# Designing an antibody against a Varibaculum DUF3107 protein

The target is a DUF3107 domain-containing protein from Varibaculum, and the sequence used here may represent one domain of it. The binding site spans a helix, neighbouring strands and the adjoining loops.

Target sequence: MNISLGLKGVAKTLELEVAMDADQIKATLQAALDKPEELLSLTNKQGQQVLINPHLIAYCQISETQPQRVGFGIG

The binder is an antibody Fv, with VH and VL each numbered sequentially.

Starting design: VH: EVQLVQSGAEVKKPGESLKISCQAFGYTFSSYFMEWIRQMPGQGLEWIGLIYPRSSYTNYNENFKGQATLSADKSSSTAYLQWSSLKASDTAMYFCARLINPYFVNDRDAYWGQGTMVTVSS VL: DVVMTQTPLSLPVTPGEPASISCTSGQSYLLSNGNPYFHWYLQKPGQSPKLLIYKASNRASGVPDRFSGSGSGTDFTLKISRVEAEDVGVYFCSQFLNHPLTFGQGTKLEIK

Folding the sequences together gives this model.
């Protein structure tokens, strides 16, 4: 799944591809908001750890990961 | 201090259902995932699934979907494992646990209930 | 499912001698910074499992310094520098990053 996190005071969204389904993402975000003094840790598909201050989370858009198209285009 | 207290041992016949409880003390029950694990006699540990009590989000090991049902009562700080249509092969010690969560960098403690022995025999 | 393979499955040890347990995951984790989601548990006879080592190398509260963990990627090791009688039990490795959460088969440590 892809997520776009909107952060308070930051104009550009934080874009992540995560190995979680939509319901797991929702539960993880709720857990972060329930304990906002603890950093939220997400791992992107490159294996990098992304640390997020839950106090700054404004919104999250969840969408399907779209495969990279390889092959013929119709012109 | 964090403590998980499970309901007592049960003896069941094949085809009966099971409901065991796990009451949490010493932390905010609704704000932590609760995990369920079983251990068949003389064997290793199998993860059954988890619940996030605040939202009732559940995730199950595919091997136990349709058999196991997890629930939580926030007002009593109690998680429940239900198991439908027990078989003799479901004889096991069943544990609840609050495990280290990979989504939180400061999570360094794990807590297990004492276990509930469930014996299924005719 | 991430398969966790422990060796040996049985580990008889003379008191005072070292012991080593290996755990190999069937899948590589993507974290290159040395922050693996591997944990070790000890289940003493008649008890629930108890956290021993978290995130590959960190001793849990109250764990003696004769226990140490190491490893990254797919290969992890638990070492006991000098085995004591109280160390008897079954040791499990685990991964808690991917669902289903999975455990190794267990290594039974015994005093011979």
């Amino acid at each position: 799944m892809n997520i776009s996190l909107g952060l308070k005071g930051v104009a550009k969204t934080l874009e992540l591809e995560v190995a979680m389904d939509a319901d797991q993402i929702k539960a993880t975000l709720q857990a972060a908001l329930d304990k906002p003094e603890e950093l939220l840790s997400l791992t992107n598909k490159q294996g990098q750890q992304v640390l997020i201050n839950p106090h700054l989370i404004a919104y999250c858009q969840i969408s399907e990961t779209q495969p990279q198209r390889v092959g013929f285009g119709i012109g | 201090e964090v403590q998980l207290v499970q309901s007592g041992a049960e003896v069941k016949k094949p085809g009966e259902s099971l409901k065991i409880s796990c009451q949490a003390f010493g932390y905010t029950f609704s704000s932590y995932f609760m995990e369920w694990i079983r251990q068949m006699p003389g064997q290793g540990l199998e993860w059954i699934g988890l619940i996030y009590p605040r939202s009732s989000y559940t995730n199950y090991n595919e091997n136990f979907k349709g058999q196991a049902t997890l629930s939580a009562d926030k007002s009593s700080s109690t998680a429940y494992l239900q198991w439908s249509s027990l078989k003799a092969s479901d004889t096991a010690m069943y544990f609840c646990a609050r495990l280290i969560n990979p989504y939180f960098v400061n999570d360094r403690d794990a807590y297990w209930g004492q276990g509930t022995m469930v014996t299924v025999s005719s | 499912d991430v398969v966790m393979t422990q060796t040996p499955l049985s580990l008889p040890v003379t008191p005072g001698e070292p012991a080593s347990i290996s755990c190999t995951s069937g899948q590589s984790y993507l974290l290159s910074n040395g922050n693996p989601y591997f944990h070790w548990y000890l289940q003493k006879p008649g008890q629930s499992p108890k956290l021993l080592i978290y995130k590959a190398s960190n001793r849990a509260s109250g764990v003696p310094d004769r226990f140490s963990g190491s490893g990254s990627g797919t290969d992890f090791t638990l070492k006991i520098s000098r085995v004591e009688a109280e160390d008897v039990g079954v040791y499990f490795c685990s991964q808690f990053l991917n669902h289903p959460l999975t455990f190794g088969q267990g290594t039974k440590l015994e005093i011979k």

Structures and outcomes alike are computed rather than measured, with each effect judged by comparing predicted interfaces. Every round mutates the baseline, meaning the best design so far. Binder residues are marked VH or VL; unmarked residues belong to the target.

## The helix face and the adjoining strand

How does a variant with VH Y52S, Y57E and Y103G plus VL L31E fare against the starting design? It is predicted to fare worse.

VH Tyr103 lies against Met20, Thr28 and Leu42 and hydrogen-bonds to Gln24, whereas glycine keeps only the backbone bond to Ser41. VH Ser52 bonds to Gln30 but gives up Ala31 and Asp34. VH Glu57 and VL Glu31 form salt bridges with Lys26 and Lys45 respectively, though the former sits near the like-charged Asp23. The binder shifts, and the new charge pairs apparently cannot replace the lost aromatic packing.

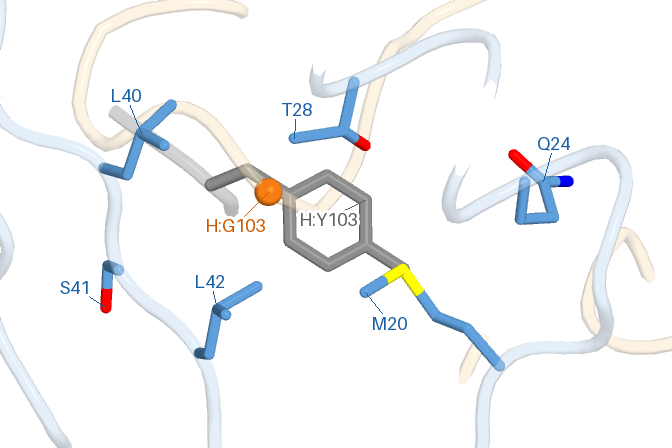
VH Y103G is shown near Met20, Thr28 and Leu42, with the old side chain gray, the new one orange and target residues blue. Each close-up shows one of several predicted models, with close polar atoms joined by dashes; only those that persist from model to model count as bonds in the text.

If the binder carries VH R54K and D107S, does binding get stronger? Yes, it is predicted to strengthen, and both mutations enter the baseline.

VH Lys54 preserves arginine's packing and salt bridge with Asp34, while VH position 107 makes no lasting contact before or after. The contacts do not explain the gain.

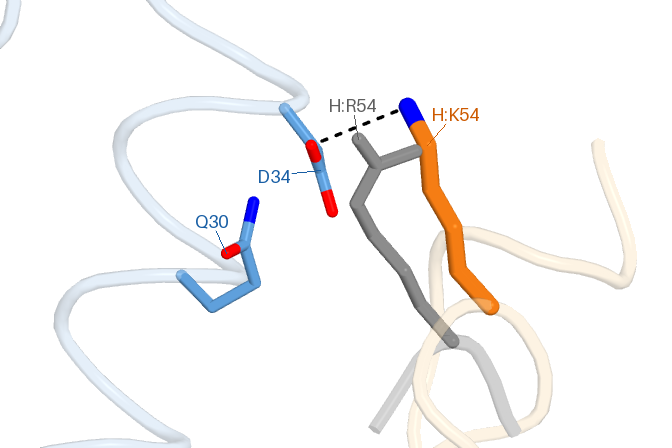
VH R54K is shown beside Gln30 and Asp34.

Do VH K54E and F104Y with VL Y29D and H99N reduce affinity? Yes, predicted affinity falls sharply.

No reliable binding arrangement emerges, leaving only the old contacts as clues. Glutamate at VH 54 would probably repel Asp34. VH Phe104 nestles among Thr28, Ala31, Ala32 and Leu40, a largely nonpolar patch that may not welcome a hydroxyl. The VL His99 ring that rests on Gln24 is also removed.

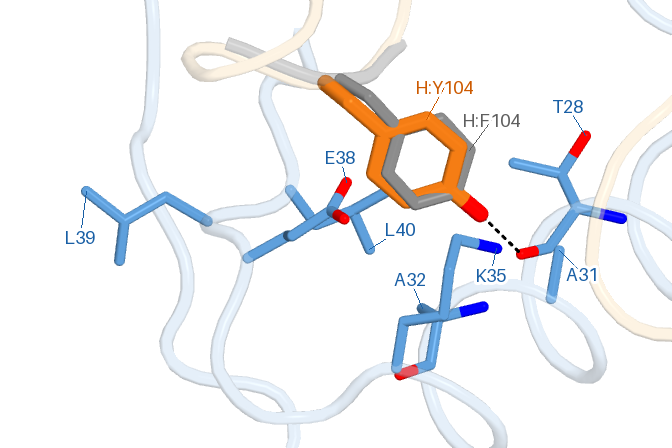
VH F104Y is shown with Thr28, Ala31, Ala32 and Leu40.

Do VH F33Y, Y57F, Y103V and V105Y loosen the binder's hold? Yes, the predicted hold is much reduced.

The variant cannot be placed with confidence. Valine may be too short to fill the space of VH Tyr103, and tyrosine may crowd Leu39, where VH Val105 packs and makes a backbone bond. The other mutations add or remove a hydroxyl on rings touching Ala27.

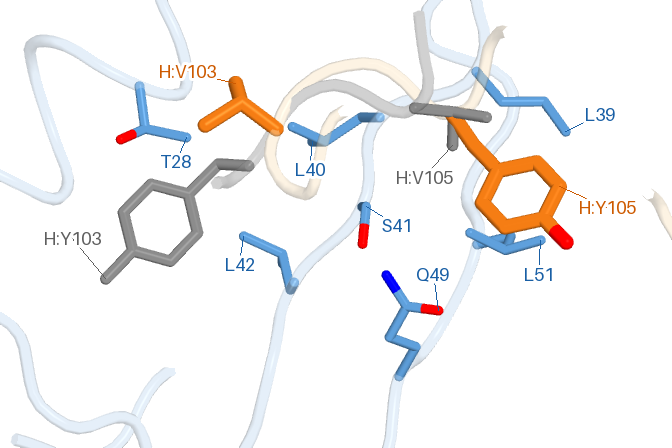
VH Y103V and V105Y are shown near Thr28, Leu39, Ser41 and Leu42.

## The light-chain edge and the heavy-chain loops

How does VL L30F, S32Y, Y37L and L97Y compare with the baseline? It fares worse in the prediction.

VL Ser32 only grazes Gly47, while tyrosine there reaches Glu17 and Thr43 and bonds to the backbone of Glu17 and Val18. VL Tyr97 adds a backbone hydrogen bond with Gln24. VL Leu37 loses a faint touch on Thr43, and VL position 30 stays uninvolved. Contacts mostly increase, so they leave the decline unexplained.

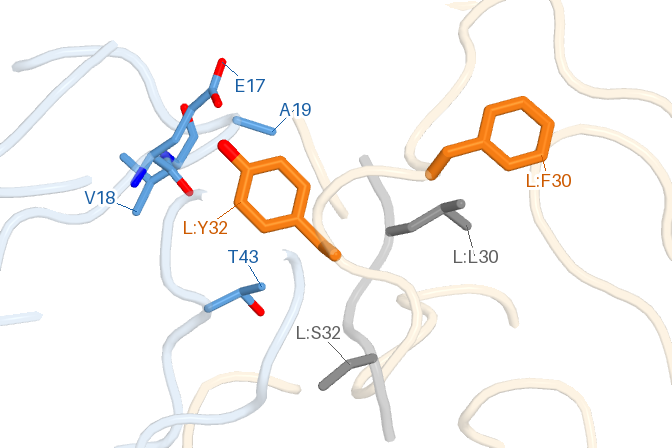
VL S32Y and L30F are shown near Glu17, Val18 and Thr43, with the old binder laid onto the new pose.

With VH Y57L, I100V and D109E plus VL N35K, would binding get stronger? Yes, modelled binding strengthens, and this variant becomes the baseline.

Of these positions, only VH 57 steadily touches the target. Tyrosine covers Asp23, Gln24 and Ala27, while leucine lies on Ala27 and Gln30. VH Asn59 now bonds to Asp21 and touches Asp23, perhaps because its smaller neighbour leaves room. VH Tyr52 gains packing on Asp34, although the VH Lys54 salt bridge and some packing on Lys35 disappear. The other mutations may share the credit.

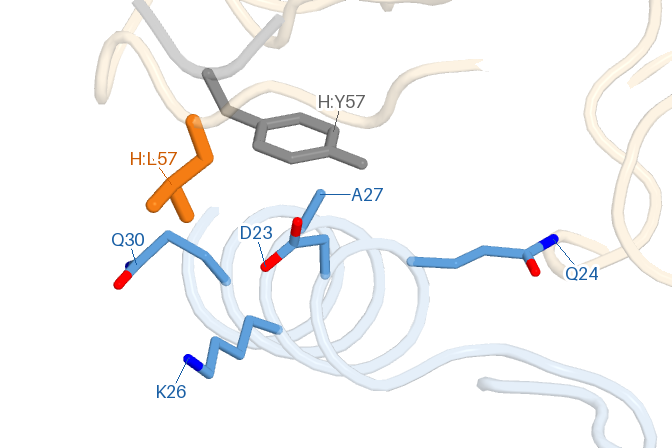
VH Y57L is shown with Asp23, Gln24, Ala27 and Gln30.

Do VH F33D, Y52F, K54H and L57Y reduce affinity? Yes, computed affinity drops steeply.

No dependable complex is predicted. Aspartate puts a charge where VH Phe33 covers Ala27 and Ala31, probably a poor match for their methyl groups. VH Tyr52 also loses the hydroxyl that bonds to Asp34, and histidine at VH 54 offers that acid less positive charge.

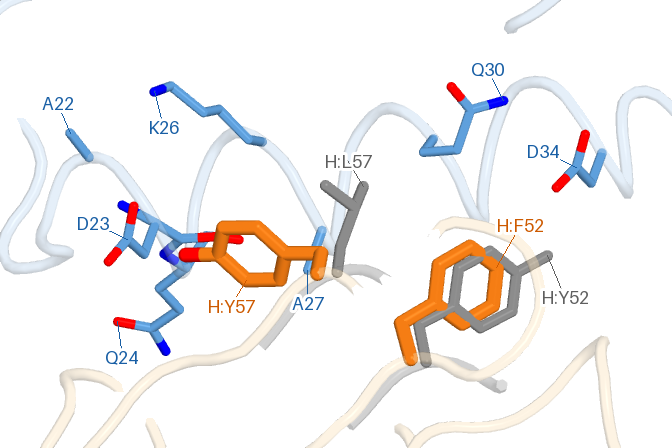
VH Y52F and L57Y are shown near Asp23, Ala27, Gln30 and Asp34, with the variant laid onto the earlier pose.

Is the hold reduced by VH Y32D, S55G and L57Y with VL Y37F? Yes, it is expected to weaken.

VH Asp32 gains a salt bridge with Lys35, and VH Gly55 gives up a slight touch on Gln30. VH Tyr57 returns to Asp23 and Gln24 as VH Asn59 loses its packing there, suggesting that they compete for space. VL Phe37, lacking a hydroxyl, loses the hydrogen bond and most of the packing with Thr43.

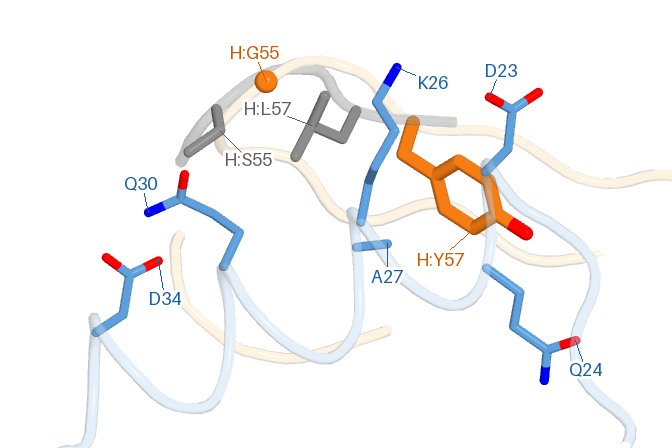
VH L57Y and S55G are shown with Asp23, Gln24, Ala27 and Gln30.

How does VH S31Q with Y103W fare? It is predicted to fare about equally, so the baseline stays.

VH Trp103 keeps Met20, Thr28 and the Ser41 backbone bond, loses Leu42, and leans on Gln24 instead of bonding to it. Another large aromatic thus seems acceptable. VH Gln31 retains the backbone hydrogen bond with Lys35.

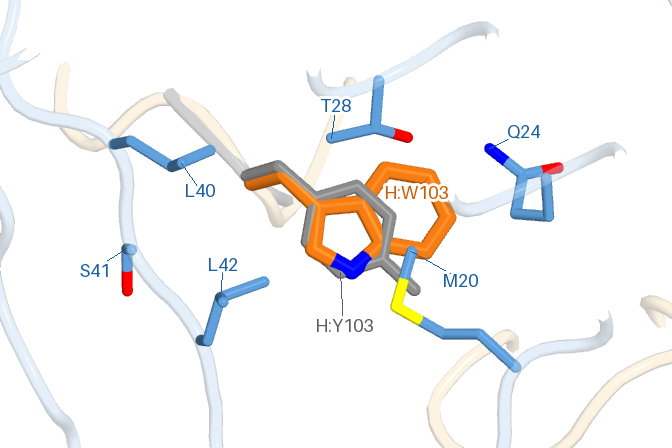
VH Y103W is shown among Met20, Gln24, Thr28 and Leu42.

## The loop before the helix and the strands

If the binder carries VL N33M and F96G, does binding strengthen? No, it is predicted to weaken instead.

VL Met33 touches Thr43 and Gly47 but cannot reproduce asparagine's hydrogen bond to the Gly47 backbone. VL Gly96 loses Gln24. Nearby, VL Asn98 lets go of Ala19, and VL His99 trades its bonds to Ala19 and Asp21 for one to Gln24. Either mutation could be responsible.

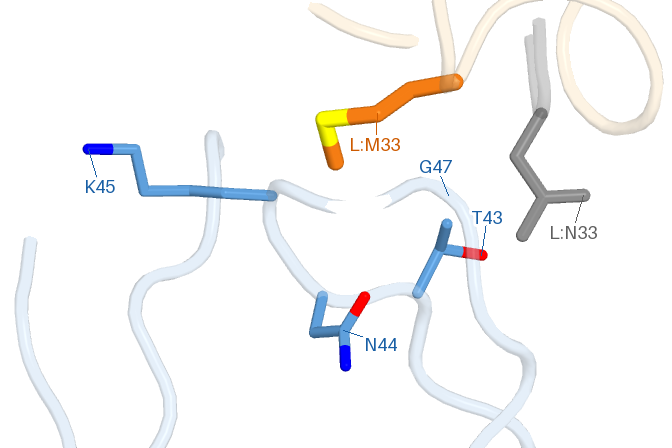
VL N33M is shown near Thr43 and Gly47, with the old binder laid onto the new pose.

Does VH R108K with VL L31H, F96H and H99D lower affinity? Yes, predicted affinity is far lower.

VL Asp99 replaces histidine's bonds to Ala19 and Asp21 with a negative charge near Asp21, a likely source of repulsion. VH Asn59 also loses Asp21, and VL His96 loses Gln24. VL His31 exchanges Gly47 packing for bonds to Glu17 and the Lys45 backbone, evidently without compensating. VH position 108 has no steady contact either way.

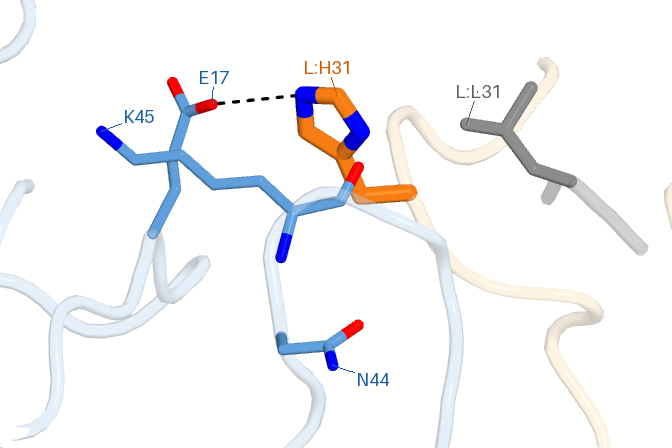
VL L31H is shown near Glu17 and Lys45, with the old binder laid onto the new pose.

Does the hold suffer with VH N59P and VL F96Q, N98I and H99K? No, the modelled hold is about the same, and the baseline is kept.

VL Lys99 forms a salt bridge with Asp21, while VH Pro59 loses its bond to that residue but rests on Asp23, Gln24 and Ala27. The favourable charge may offset fading contacts with Ala19 and the loss of Gln24 at VL 96. The VL Phe96 ring therefore appears dispensable in this setting.

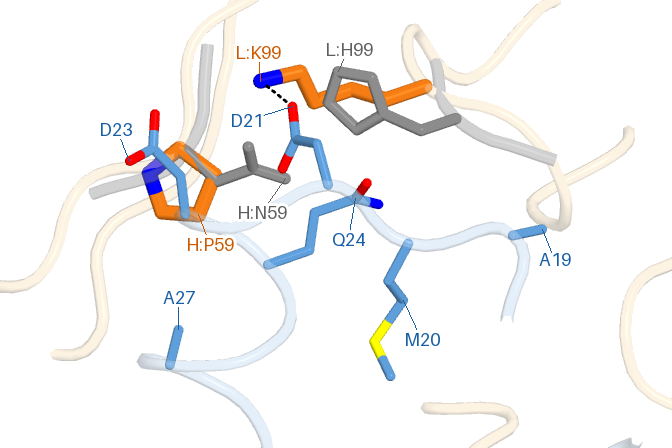
VL H99K and VH N59P are shown with Ala19, Asp21, Asp23 and Gln24.

## The helix and its flanks

How does VH K54F with VL L31I compare with the baseline? It fares far worse in the prediction.

The binder finds no convincing position. Phenylalanine would set a rigid, nonpolar ring beside Asp34, where lysine packs. Isoleucine branches closer to the backbone than VL Leu31 and may fit poorly against Gly47. Neither explanation is tested alone.

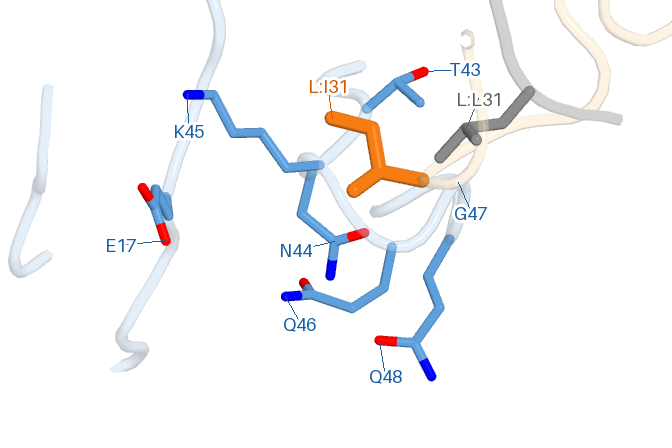
VL L31I is shown near Thr43, Lys45 and Gly47, with the variant laid onto the earlier pose.

Would VH Y52F and S107D with VL G34V and Y37G strengthen binding? No, it is expected to weaken greatly.

VH Phe52 stays on Gln30 and Ala31 but loses Asp34, and VL Gly37 abandons Thr43. These lost hydrogen bonds and packing plausibly contribute. VH 107 and VL 34 make no lasting target contact in either form, though they could affect loop shape.

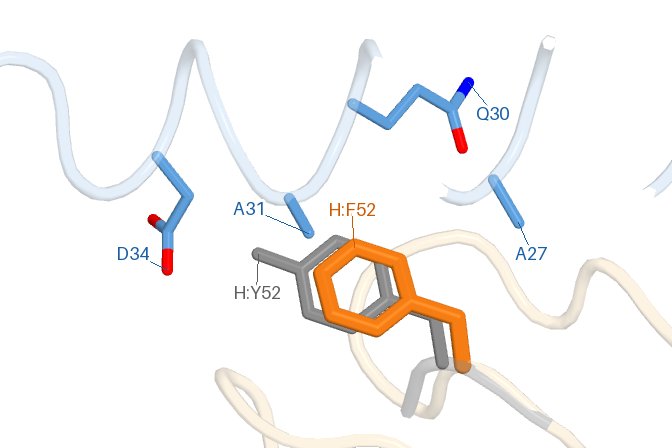
VH Y52F is shown with Gln30, Ala31 and Asp34.

Does VH Y52F paired with VL N33G reduce affinity? Yes, predicted affinity declines.

Here VH Phe52 keeps tyrosine's packing and loses only the hydrogen bond to Asp34. VL Gly33 loses the bond to Gly47 and merely brushes the target. VH Ser31 and VH Lys54 pick up polar contacts with Asp34, but these seem insufficient substitutes.

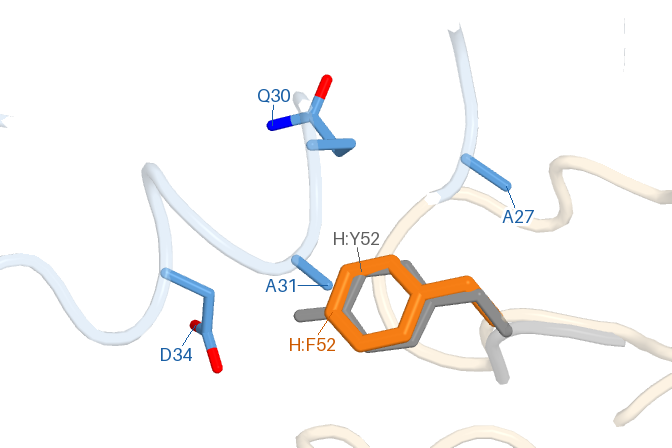
VH Y52F is shown beside Ala27, Gln30, Ala31 and Asp34.

Do VH S31Q, Y32G, N59T and Y103G weaken the hold? Yes, the computed hold is much weaker.

VH Gly103 again keeps only the Ser41 backbone bond, and again the binder shifts, suggesting that the ring helps seat it. VH Thr59 loses Asp21 and Asp23, and VH Gly32 loses a marginal contact with Lys35. VH Gln31, tolerated in an earlier round, adds packing on Asp34.

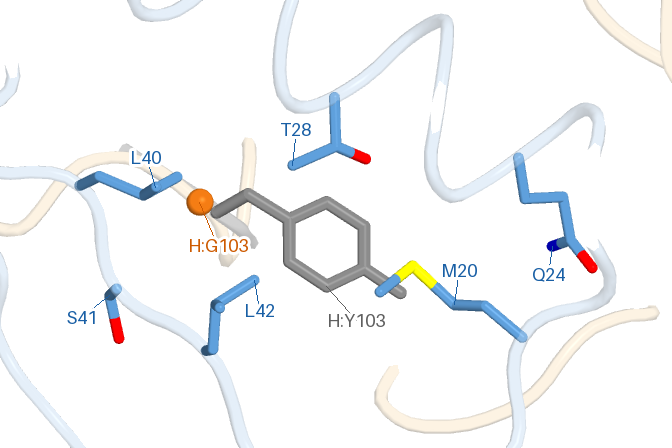
VH Y103G is shown with Met20, Gln24, Thr28, Ser41 and Leu42.

## The whole interface

The best design comes from round six and carries VH R54K, Y57L, I100V, D107S and D109E with VL N35K. It is predicted to bind far better than the start, through a confidently modelled interface.

Final design: VH: EVQLVQSGAEVKKPGESLKISCQAFGYTFSSYFMEWIRQMPGQGLEWIGLIYPKSSLTNYNENFKGQATLSADKSSSTAYLQWSSLKASDTAMYFCARLVNPYFVNSREAYWGQGTMVTVSS VL: DVVMTQTPLSLPVTPGEPASISCTSGQSYLLSNGKPYFHWYLQKPGQSPKLLIYKASNRASGVPDRFSGSGSGTDFTLKISRVEAEDVGVYFCSQFLNHPLTFGQGTKLEIK

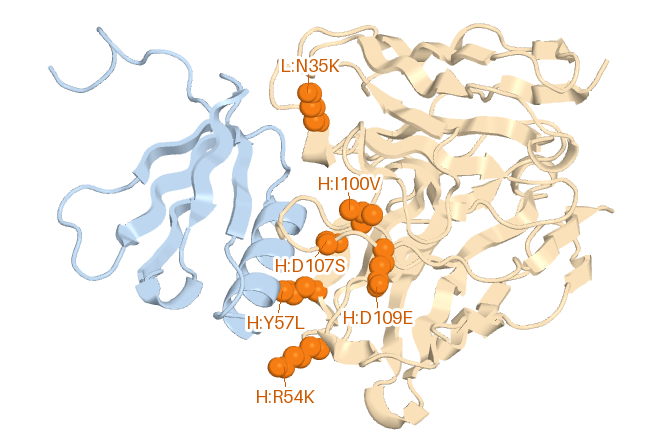
The final complex is shown with the target pale blue, the binder pale orange and side chains that differ from the start as orange spheres.

Because mutations always come in groups, preferences at single positions are inferences. The predictions favor a large aromatic at VH 103, either tyrosine or tryptophan, against Met20 and Thr28. They favor nonpolar cover for the helix alanines from VH Phe33, VH Leu57 and VH Phe104.

Around this core, they favor side chains that hydrogen-bond: VH Tyr52 to Asp34, VL Asn33 to Gly47 and VL Tyr37 to Thr43. Lysine suits VH 54 beside Asp34, even without a salt bridge. Near Asp21, VL His99 with VH Asn59 works, as does a variant with lysine and proline there.

The predictions argue against acidic residues facing Asp21, Asp23 or Asp34, small residues at VH 103, and removing the hydroxyl of VH Tyr52 or VL Tyr37. Every variant replacing VL Leu31 also fares worse. New contacts at the rim, with Glu17, Lys26 or Lys45, are no reason to give up established ones.